# Substitutions in an antibody Fv against a cupin protein

The target is a cupin domain-containing protein from Saccharospirillaceae.

Target sequence: MAEIEHMTKPIKAIKIAGETDNPFPEEFHKKMGRSVCRGLSDQFGLTGFGVNLETILPGGSSGLKHWHTESEEFVYVLSGKLVLLYGDESFELTAGDCMGFKANEGQGHRLVNRTEYVASFIVVGSRSDTDKAVYDEDDFQWVVKENGDWVGSRKNGEPY

Starting Fv (H: heavy, L: light, each numbered sequentially): VH: QVQLVQSGAEVKKPGASVKVSCKASGYTFIKYGINWMRQAPGQGLEWMGWIKPSGGSTKYADKFQGRVTFTLDTSISTAYMELSRLRSDDTAVYYCARLKPFIGALAYWGQGTLVTVSS VL: DVVMTQSPLSLPVTLGQPASISCRSSQSLLYKDGNTYLHWYLQKPGQSPQLLIYKVSNRFSGVPDRFSGSGSGTDFTLKISRVEAEDVGVYYCMQDLKSPRTFGQGTKLEIK

Structure prediction before any mutation:
């Protein structure tokens, strides 16, 4: 186990460098729109779950619609208005609204900002080494190579 | 925008240790692993291993197991490679690099750090 | 370990002429996801390696279209349709499927 120095005092979340690079294949970028993800829990060395601050620009989203085989997720809206797409349903969420997603329910979820102003939410997800994200509406999956790297792939195994 | 900036050149005697730093910017440091490679003068590239910030996972190439240690300081977005019990054949340029997902290749490289081991 | 063997190791080329570099792996680099994890890098004099071609034939962002890659399984080729002065350096193939990651010996391209 390598030594990792983590933050040990409170910090302002917005001071943490945000991820703006989209790691998905370019063909999904237009559908996903723009967002900034800030990894909060990892700053403090937490390993049982992940906590991210998600900032969703106008027309942006939380990513591709998905569900997890083992991880549970929880979202809490901090600001703005988001549309939760959950299975065949949709719900408008504003500041103070929250939602939980049980593992292995088979119902994908996705948050979309359909407004002209920025929205934000906290997402919490439990971690499991054998968890898989399932994307029912997109021809996409994560695969792990023999050397341990995770890479994206089409579901029939064809590359992007 | 993704940048990996490494510490400066080092001159060491056999038996000493060296610690090379790799400071990351332009991305969320804790989301991506850092790979380490080296290149002896006039020679090819050799993979030494990697470290992932999440979970503290490491993988060391067998050749370096027991002599190399990878560490991170997430508060300053910096990865470290420490190589101990240096020998003259450890003289090389050492590189850090990061994978670009979906491309699936090491696309972002530091500028390299020359470590010279001589008596 | 997967051994990567390049040919030739030294490649003098006249400006404007084509160049071709061969790379062979000791094991298949085709993975069950349909991808072949063979990449090409260029290390220009005094610089760190830069990615040129990933997964056999895909040009990385900003790489001129005079560079192309081909091959399958264990045999791969990098081609430069017309060599320019900026192409001078050492070219490496690299397999990124199996641990440890391994590189070819390098091919030094020079303008003669």
């Amino acid at each position: 186990m390598a030594e990792i120095e983590h933050m040990t005092k409170p910090i302002k979340a917005i001071k943490i460098a945000g991820e703006t690079d989209n790691p998905f294949p370019e063909e999904f970028h237009k559908k996903m729109g723009r967002s900034v993800c800030r990894g909060l829990s990892d700053q403090f060395g937490l390993t049982g779950f992940g906590v991210n601050l998600e900032t969703i620009l106008p027309g942006g989203s939380s990513g591709l619609k998905h569900w997890h085989t083992e991880s549970e997720e929880f979202v809490y809206v901090l600001s703005g208005k988001l549309v939760l797409l959950y299975g065949d349903e949709s719900f408008e969420l504003t500041a103070g609204d929250c939602m939980g997603f049980k593992a292995n329910e088979g119902q994908g979820h996705r948050l979309v900002n359909r407004t002209e102003y920025v929205a934000s939410f906290i997402v919490v997800g439990s971690r499991s080494d054998t968890d898989k994200a399932v994307y029912d509406e997109d021809d996409f999956q994560w695969v792990v190579k023999e050397n341990g790297d995770w890479v994206g792939s089409r579901k029939n195994g064809e590359p992007y | 925008q993704v940048q990996l900036v490494q510490s400066g050149a080092e001159v060491k005697k056999p038996g000493a240790s060296v610690k090379v730093s790799c400071k990351a910017s332009g991305y969320t440091f804790i989301k991506y692993g850092i790979n380490w490679m080296r290149q002896a003068p006039g020679q090819g590239l050799e993979w030494m291993g990697w470290i992932k910030p999440s979970g503290g996972s490491t993988k060391y190439a067998d050749k370096f197991q027991g002599r190399v240690t990878f560490t991170l300081d997430t508060s300053i977005s910096t990865a470290y490679m420490e190589l101990s019990r240096l020998r003259s054949d450890d003289t090389a340029v050492y590189y850090c690099a990061r994978l670009k997902p979906f491309i699936g290749a090491l696309a972002y490289w530091g500028q390299g750090t020359l470590v010279t081991v001589s008596s | 370990d997967v051994v990567m063997t390049q040919s030739p190791l030294s490649l003098p080329v006249t400006l404007g002429q084509p160049a071709s570099i061969s790379c062979r792996s000791s094991q298949s680099l085709l993975y069950k996801d349909g991808n072949t994890y063979l990449h090409w890098y260029l290390q220009k004099p005094g610089q760190s390696p830069q990615l040129l071609i990933y997964k056999v034939s895909n040009r990385f962002s900003g790489v001129p279209d005079r560079f192309s890659g081909s091959g399958s399984g264990t045999d791969f080729t990098l081609k430069i349709s017309r060599v320019e002065a900026e192409d001078v350096g050492v070219y490496y193939c690299m397999q990124d499927l199996k641990s440890p990651r391994t590189f070819g010996q390098g091919t030094k391209l020079e303008i003669k």

Every structure and outcome here expresses how a prediction model sees the interface; none comes from an experiment.

## H:Ile51→Leu/H:Lys100→Ile

Problem: How does this mutant compare with the starting template?

Solution: Predicted binding is far weaker. In the template, H:Ile51 rests against target Ala2 and H:Lys100 forms a salt bridge with target Asp21. The mutant cannot be placed reliably, so losing that charge pair is only a possible cause. The template stays.

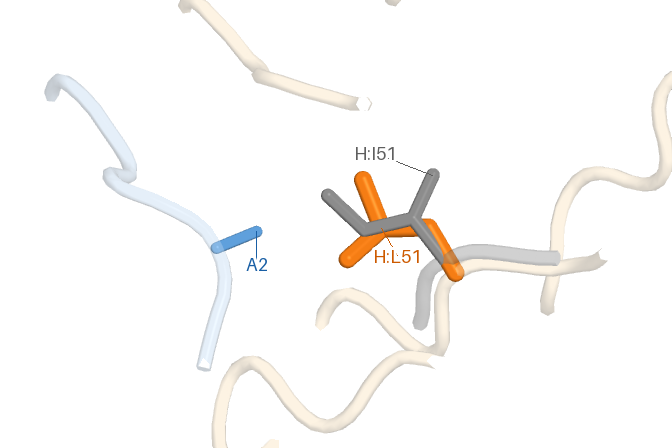
H:Ile51→Leu beside target Ala2, with the old side chain gray, the new one orange and the target blue. Throughout, dashed lines are the polar contacts of just the one model drawn; the description keeps to bonds found in a majority of the models.

## H:Thr28→Tyr/L:Asn35→Tyr

Problem: What do tyrosines in CDR-H1 and CDR-L1 do?

Solution: Predicted affinity increases greatly, and this mutant becomes the template. H:Tyr28 gives up threonine's hydrogen bonds to target Glu19 but still touches it and reaches target Cys37 and Gly39. L:Tyr35 keeps the contact with target Pro159 and adds a hydrogen bond to the target Tyr160 backbone. The rings' longer reach may help, though the pose also shifts and neither substitution is isolated.

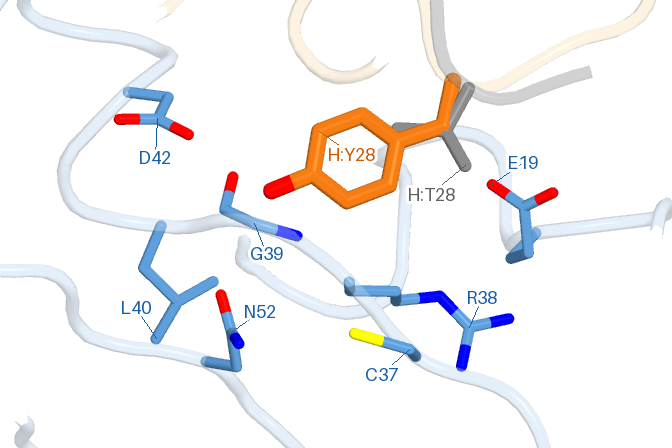
H:Thr28→Tyr with target residues including Glu19, Cys37 and Gly39.

## L:Lys98→Leu/L:Arg101→Pro

Problem: What follows from removing two positive charges in CDR-L3?

Solution: The pair is predicted to destabilize the complex severely and is dropped. L:Lys98 and L:Arg101 form salt bridges with target Glu146 and Asp149, respectively. Neither replacement can do so, and proline may also distort the loop. No dependable pose emerges.

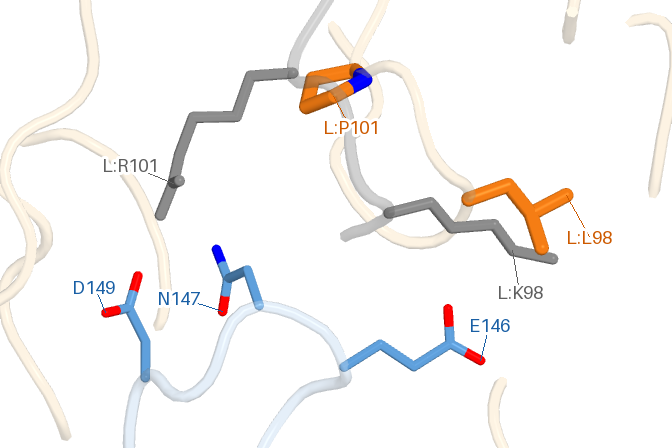
L:Lys98→Leu/L:Arg101→Pro with target Glu146, Asn147 and Asp149.

## H:Tyr28→Ser/H:Gly104→Asp

Problem: How does a smaller CDR-H1 residue fare alongside an added CDR-H3 acid?

Solution: The mutant outperforms the template in silico and replaces it. H:Ser28 loses the contacts with target Cys37 and Gly39 but hydrogen-bonds through its backbone to target Glu19. Where H:Gly104 only grazes target Lys145, aspartate lies against target Val151. H:Lys31 gains contact with target Glu19, while L:Asp96 loses its salt bridge to target Lys145. Either substitution could account for the net gain.

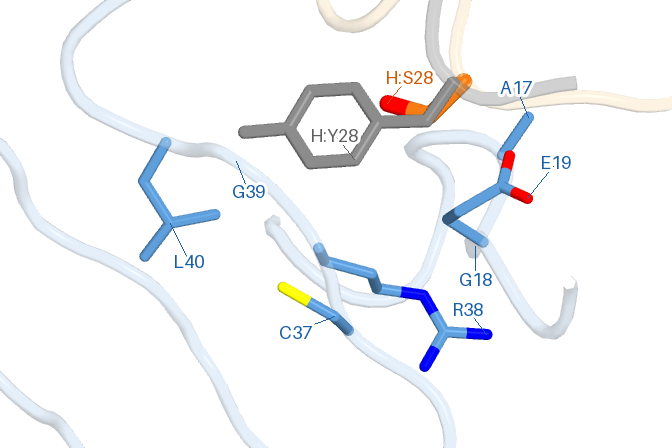
H:Tyr28→Ser with target residues including Glu19, Cys37 and Gly39.

## H:Pro53→Ile/L:Tyr37→Met

Problem: Do these aliphatic replacements help or hurt?

Solution: They are expected to hurt badly and are not kept. H:Pro53 scarcely meets target Ile4, whereas L:Tyr37 sits against target Lys145 and Val151. Flexible methionine may substitute poorly for that flat ring, but the mutant's placement is too uncertain to tell.

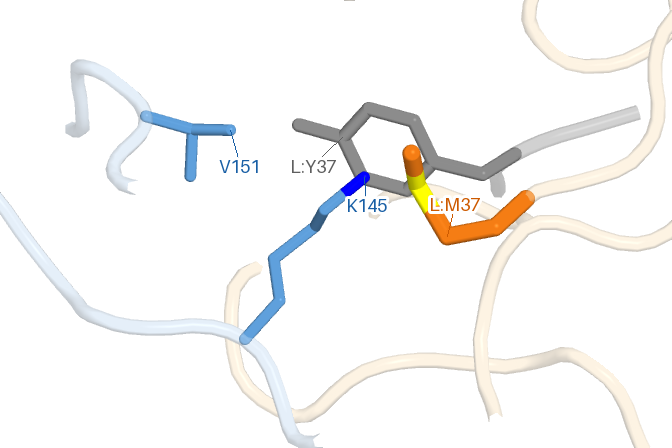
L:Tyr37→Met beside target Lys145 and Val151.

## H:Lys31→Leu/H:Pro101→His

Problem: What happens with leucine in CDR-H1 and histidine in CDR-H3?

Solution: Predicted affinity decreases sharply, so the template stands. H:Lys31 contacts target Glu19, and H:Pro101 fits against target Asp21 and Pro23. Leucine removes a positive charge near an acid, and histidine may fit less snugly than proline. Without a trustworthy pose, both remain inferences.

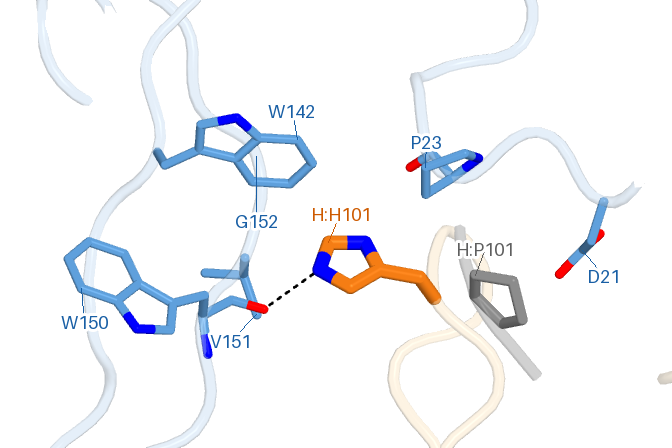
H:Pro101→His with target residues including Asp21, Pro23 and Trp142.

## L:Tyr35→Val/L:Asp96→Tyr

Problem: What if the light chain loses one tyrosine and gains another?

Solution: The mutant greatly underperforms in silico and is set aside. Valine lacks the hydroxyl available for bonding to the target Tyr160 backbone. L:Asp96 hydrogen-bonds with target Lys145 and Asn147, and a bulky ring might disrupt this despite easing repulsion from target Asp149. The new contacts are unresolved.

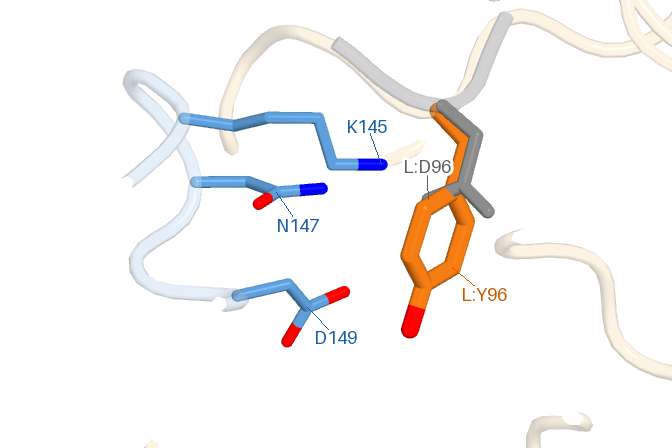
L:Asp96→Tyr laid onto the template's pose, with target Lys145, Asn147 and Asp149.

## L:Tyr31→Lys/L:Lys98→Leu

Problem: What comes of moving a positive charge from CDR-L3 to CDR-L1?

Solution: Much weaker binding is predicted, leaving the template unchanged. L:Tyr31 lies along target Val143 to Lys145 and hydrogen-bonds to the target Val144 backbone. Lysine there may repel target Lys145, while L:Leu98 cannot form a salt bridge with target Glu146. No reliable pose tests these ideas.

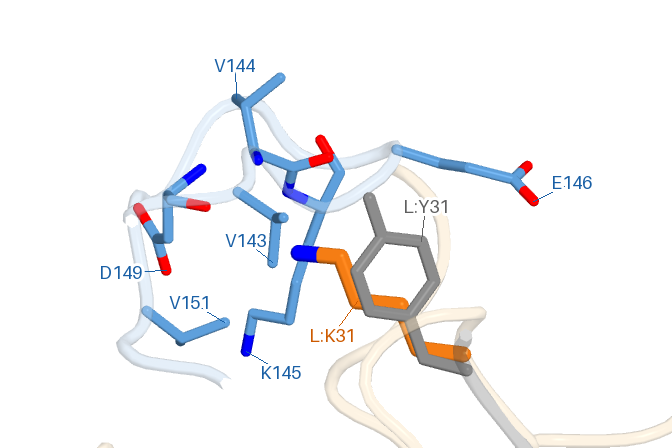
L:Tyr31→Lys laid onto the template's pose, with target residues including Val143, Val144 and Lys145.

## H:Pro53→Tyr/L:Tyr35→Leu

Problem: How does tyrosine in CDR-H2 combine with leucine in CDR-L1?

Solution: The combination is predicted to destabilize the complex greatly and is discarded. Leucine might preserve contact with target Pro159, but its side chain cannot hydrogen-bond to target Tyr160. H:Pro53 only brushes target Ile4, so its role may lie in shaping the loop. The mutant's binding mode is uncertain.

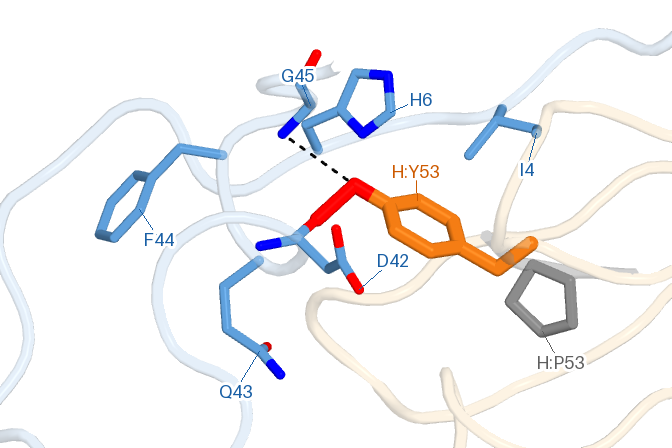
H:Pro53→Tyr with target residues including Ile4, His6 and Asp42.

## H:Tyr27→Asp/L:Tyr37→Ser

Problem: What happens when two tyrosines become small polar residues?

Solution: Predicted affinity decreases steeply, and the template is retained. H:Tyr27 merely skims target Ala17 to Glu19, though aspartate could repel that glutamate. Serine is probably too short to cover target Lys145 and Val151 as L:Tyr37 does. The model settles on no convincing arrangement.

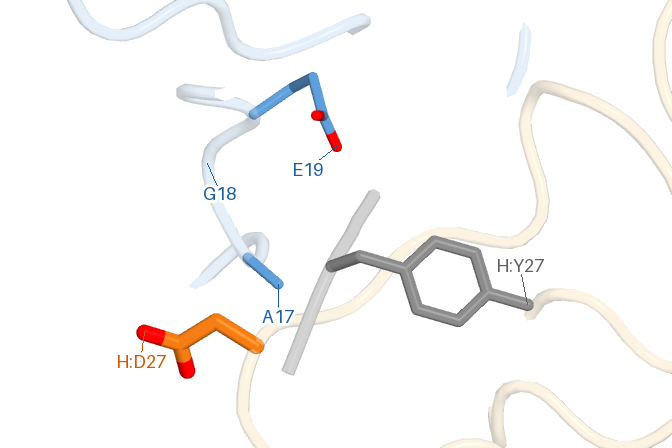
H:Tyr27→Asp laid onto the template's pose, with target Ala17, Gly18 and Glu19.

## H:Pro101→Leu/L:Asp33→Asn

Problem: How do leucine in CDR-H3 and a neutral amide in CDR-L1 fare?

Solution: Predicted binding is weaker, so neither is kept. L:Asn33 retains contact with target Ser153 and adds a hydrogen bond to the target Gly152 backbone. However, H:Leu101 touches target Pro23 without proline's contact to target Asp21, and H:Arg98 loses its salt bridge to that aspartate. These losses may outweigh the new bond.

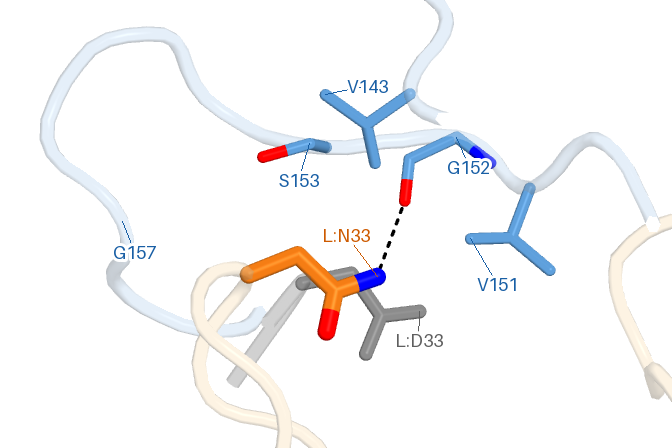
L:Asp33→Asn with target residues including Gly152 and Ser153.

## L:Lys98→Leu/L:Arg101→Pro

Problem: How does this pair behave on the template carrying H:Ser28 and H:Asp104?

Solution: Again it is expected to hurt severely and is dropped. The mutant has no credible pose, consistent with a continuing need for one or both salt bridges to target Glu146 and Asp149.

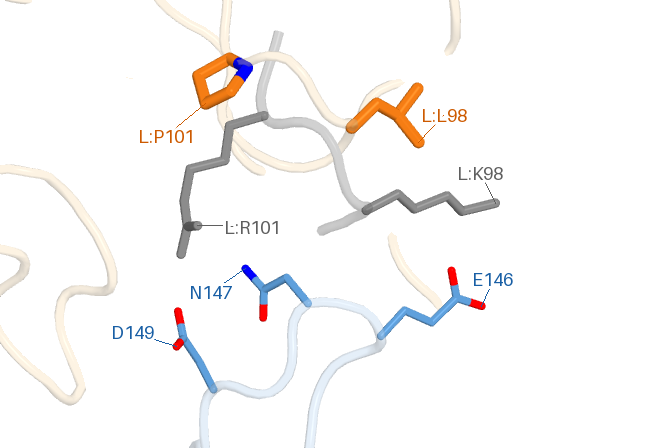
L:Lys98→Leu/L:Arg101→Pro beside target Glu146, Asn147 and Asp149.

## H:Ser54→Met/L:Arg101→Gln

Problem: What do methionine in CDR-H2 and glutamine in CDR-L3 do?

Solution: This mutant underperforms in silico, and the template stays. H:Met54 settles against target Arg127, which serine hardly reaches. L:Gln101 touches target Asn147 but forfeits arginine's salt bridge to target Asp149. CDR-H1 also loses packing against target Glu19, so the missing charge may be only part of the cause.

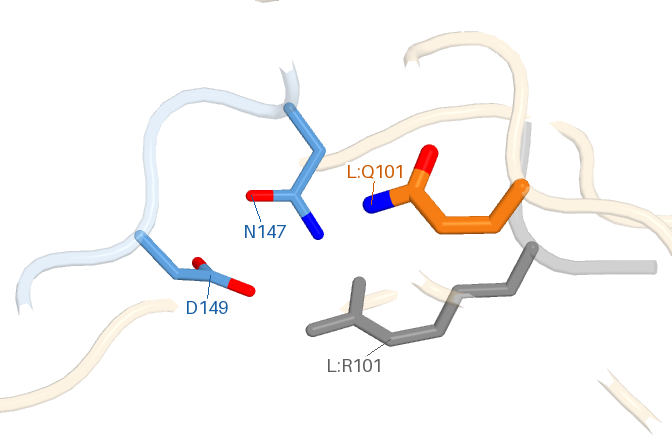
L:Arg101→Gln with target Asn147 and Asp149.

## H:Lys31→Ile/H:Pro101→Ser

Problem: What is the effect of isoleucine in CDR-H1 with serine in CDR-H3?

Solution: A large decrease in affinity is predicted, and neither carries forward. Isoleucine removes the charge beside target Glu19, while serine may loosen the loop that meets target Asp21 and Pro23. The mutant's own contacts cannot be assigned.

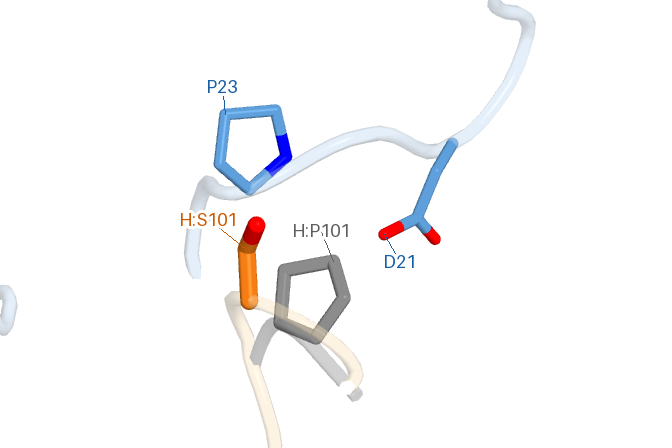
H:Pro101→Ser beside target Asp21 and Pro23.

## H:Pro101→Val/L:Lys32→Ser

Problem: How does valine in CDR-H3 combine with serine in CDR-L1?

Solution: Predicted binding is far weaker, and the template holds. H:Val101 keeps contact with target Pro23 but loses target Asp21. L:Ser32 gives up lysine's packing against target Val143 and only grazes target Gly157. The pose shifts and CDR-H1 loses contacts with target Glu19, which gains elsewhere apparently fail to offset.

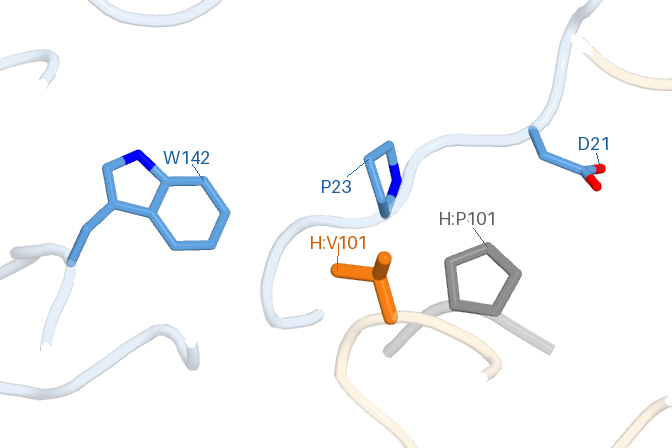
H:Pro101→Val with target Asp21, Pro23 and Trp142.

## The final design and what the target favors

The best design carries H:Thr28→Ser/H:Gly104→Asp/L:Asn35→Tyr, and its predicted binding is far stronger than that of the start.

Final sequence: VH: QVQLVQSGAEVKKPGASVKVSCKASGYSFIKYGINWMRQAPGQGLEWMGWIKPSGGSTKYADKFQGRVTFTLDTSISTAYMELSRLRSDDTAVYYCARLKPFIDALAYWGQGTLVTVSS VL: DVVMTQSPLSLPVTLGQPASISCRSSQSLLYKDGYTYLHWYLQKPGQSPQLLIYKVSNRFSGVPDRFSGSGSGTDFTLKISRVEAEDVGVYYCMQDLKSPRTFGQGTKLEIK

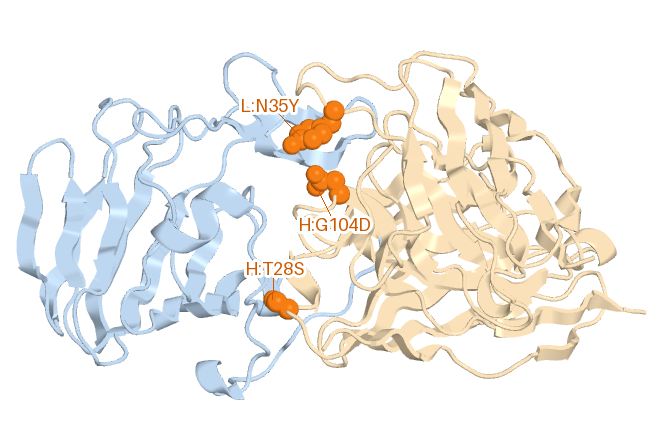
The whole final complex, with the target pale blue, the binder pale orange and side chains that differ from the start as orange spheres.

On the light chain, the predictions favor tyrosines at L:31, L:35 and L:37, which offer broad packing surfaces and, at the first two, hydrogen bonds to the target backbone. They also favor positive L:Lys98 and L:Arg101 opposite target Glu146 and Asp149, with compact, polar L:Asp96 bonding to target Asn147.

On the heavy chain, they favor small H:Ser28, H:Lys31 and H:Tyr32 around target Glu19, positive H:Arg98 and rigid H:Pro101 at target Asp21, and H:Asp104 against target Val151. H:Phe102 covers target Phe24 to Glu26, and framework H:Leu72 and H:Thr74 pair with the target's N-terminal backbone, though no mutant tests these three.

The predictions argue against replacing H:Pro53 or H:Pro101, stripping the CDR-L1 rings, or neutralizing the basic CDR-L3 residues. Because every mutant pairs two substitutions, each single-position preference remains an inference.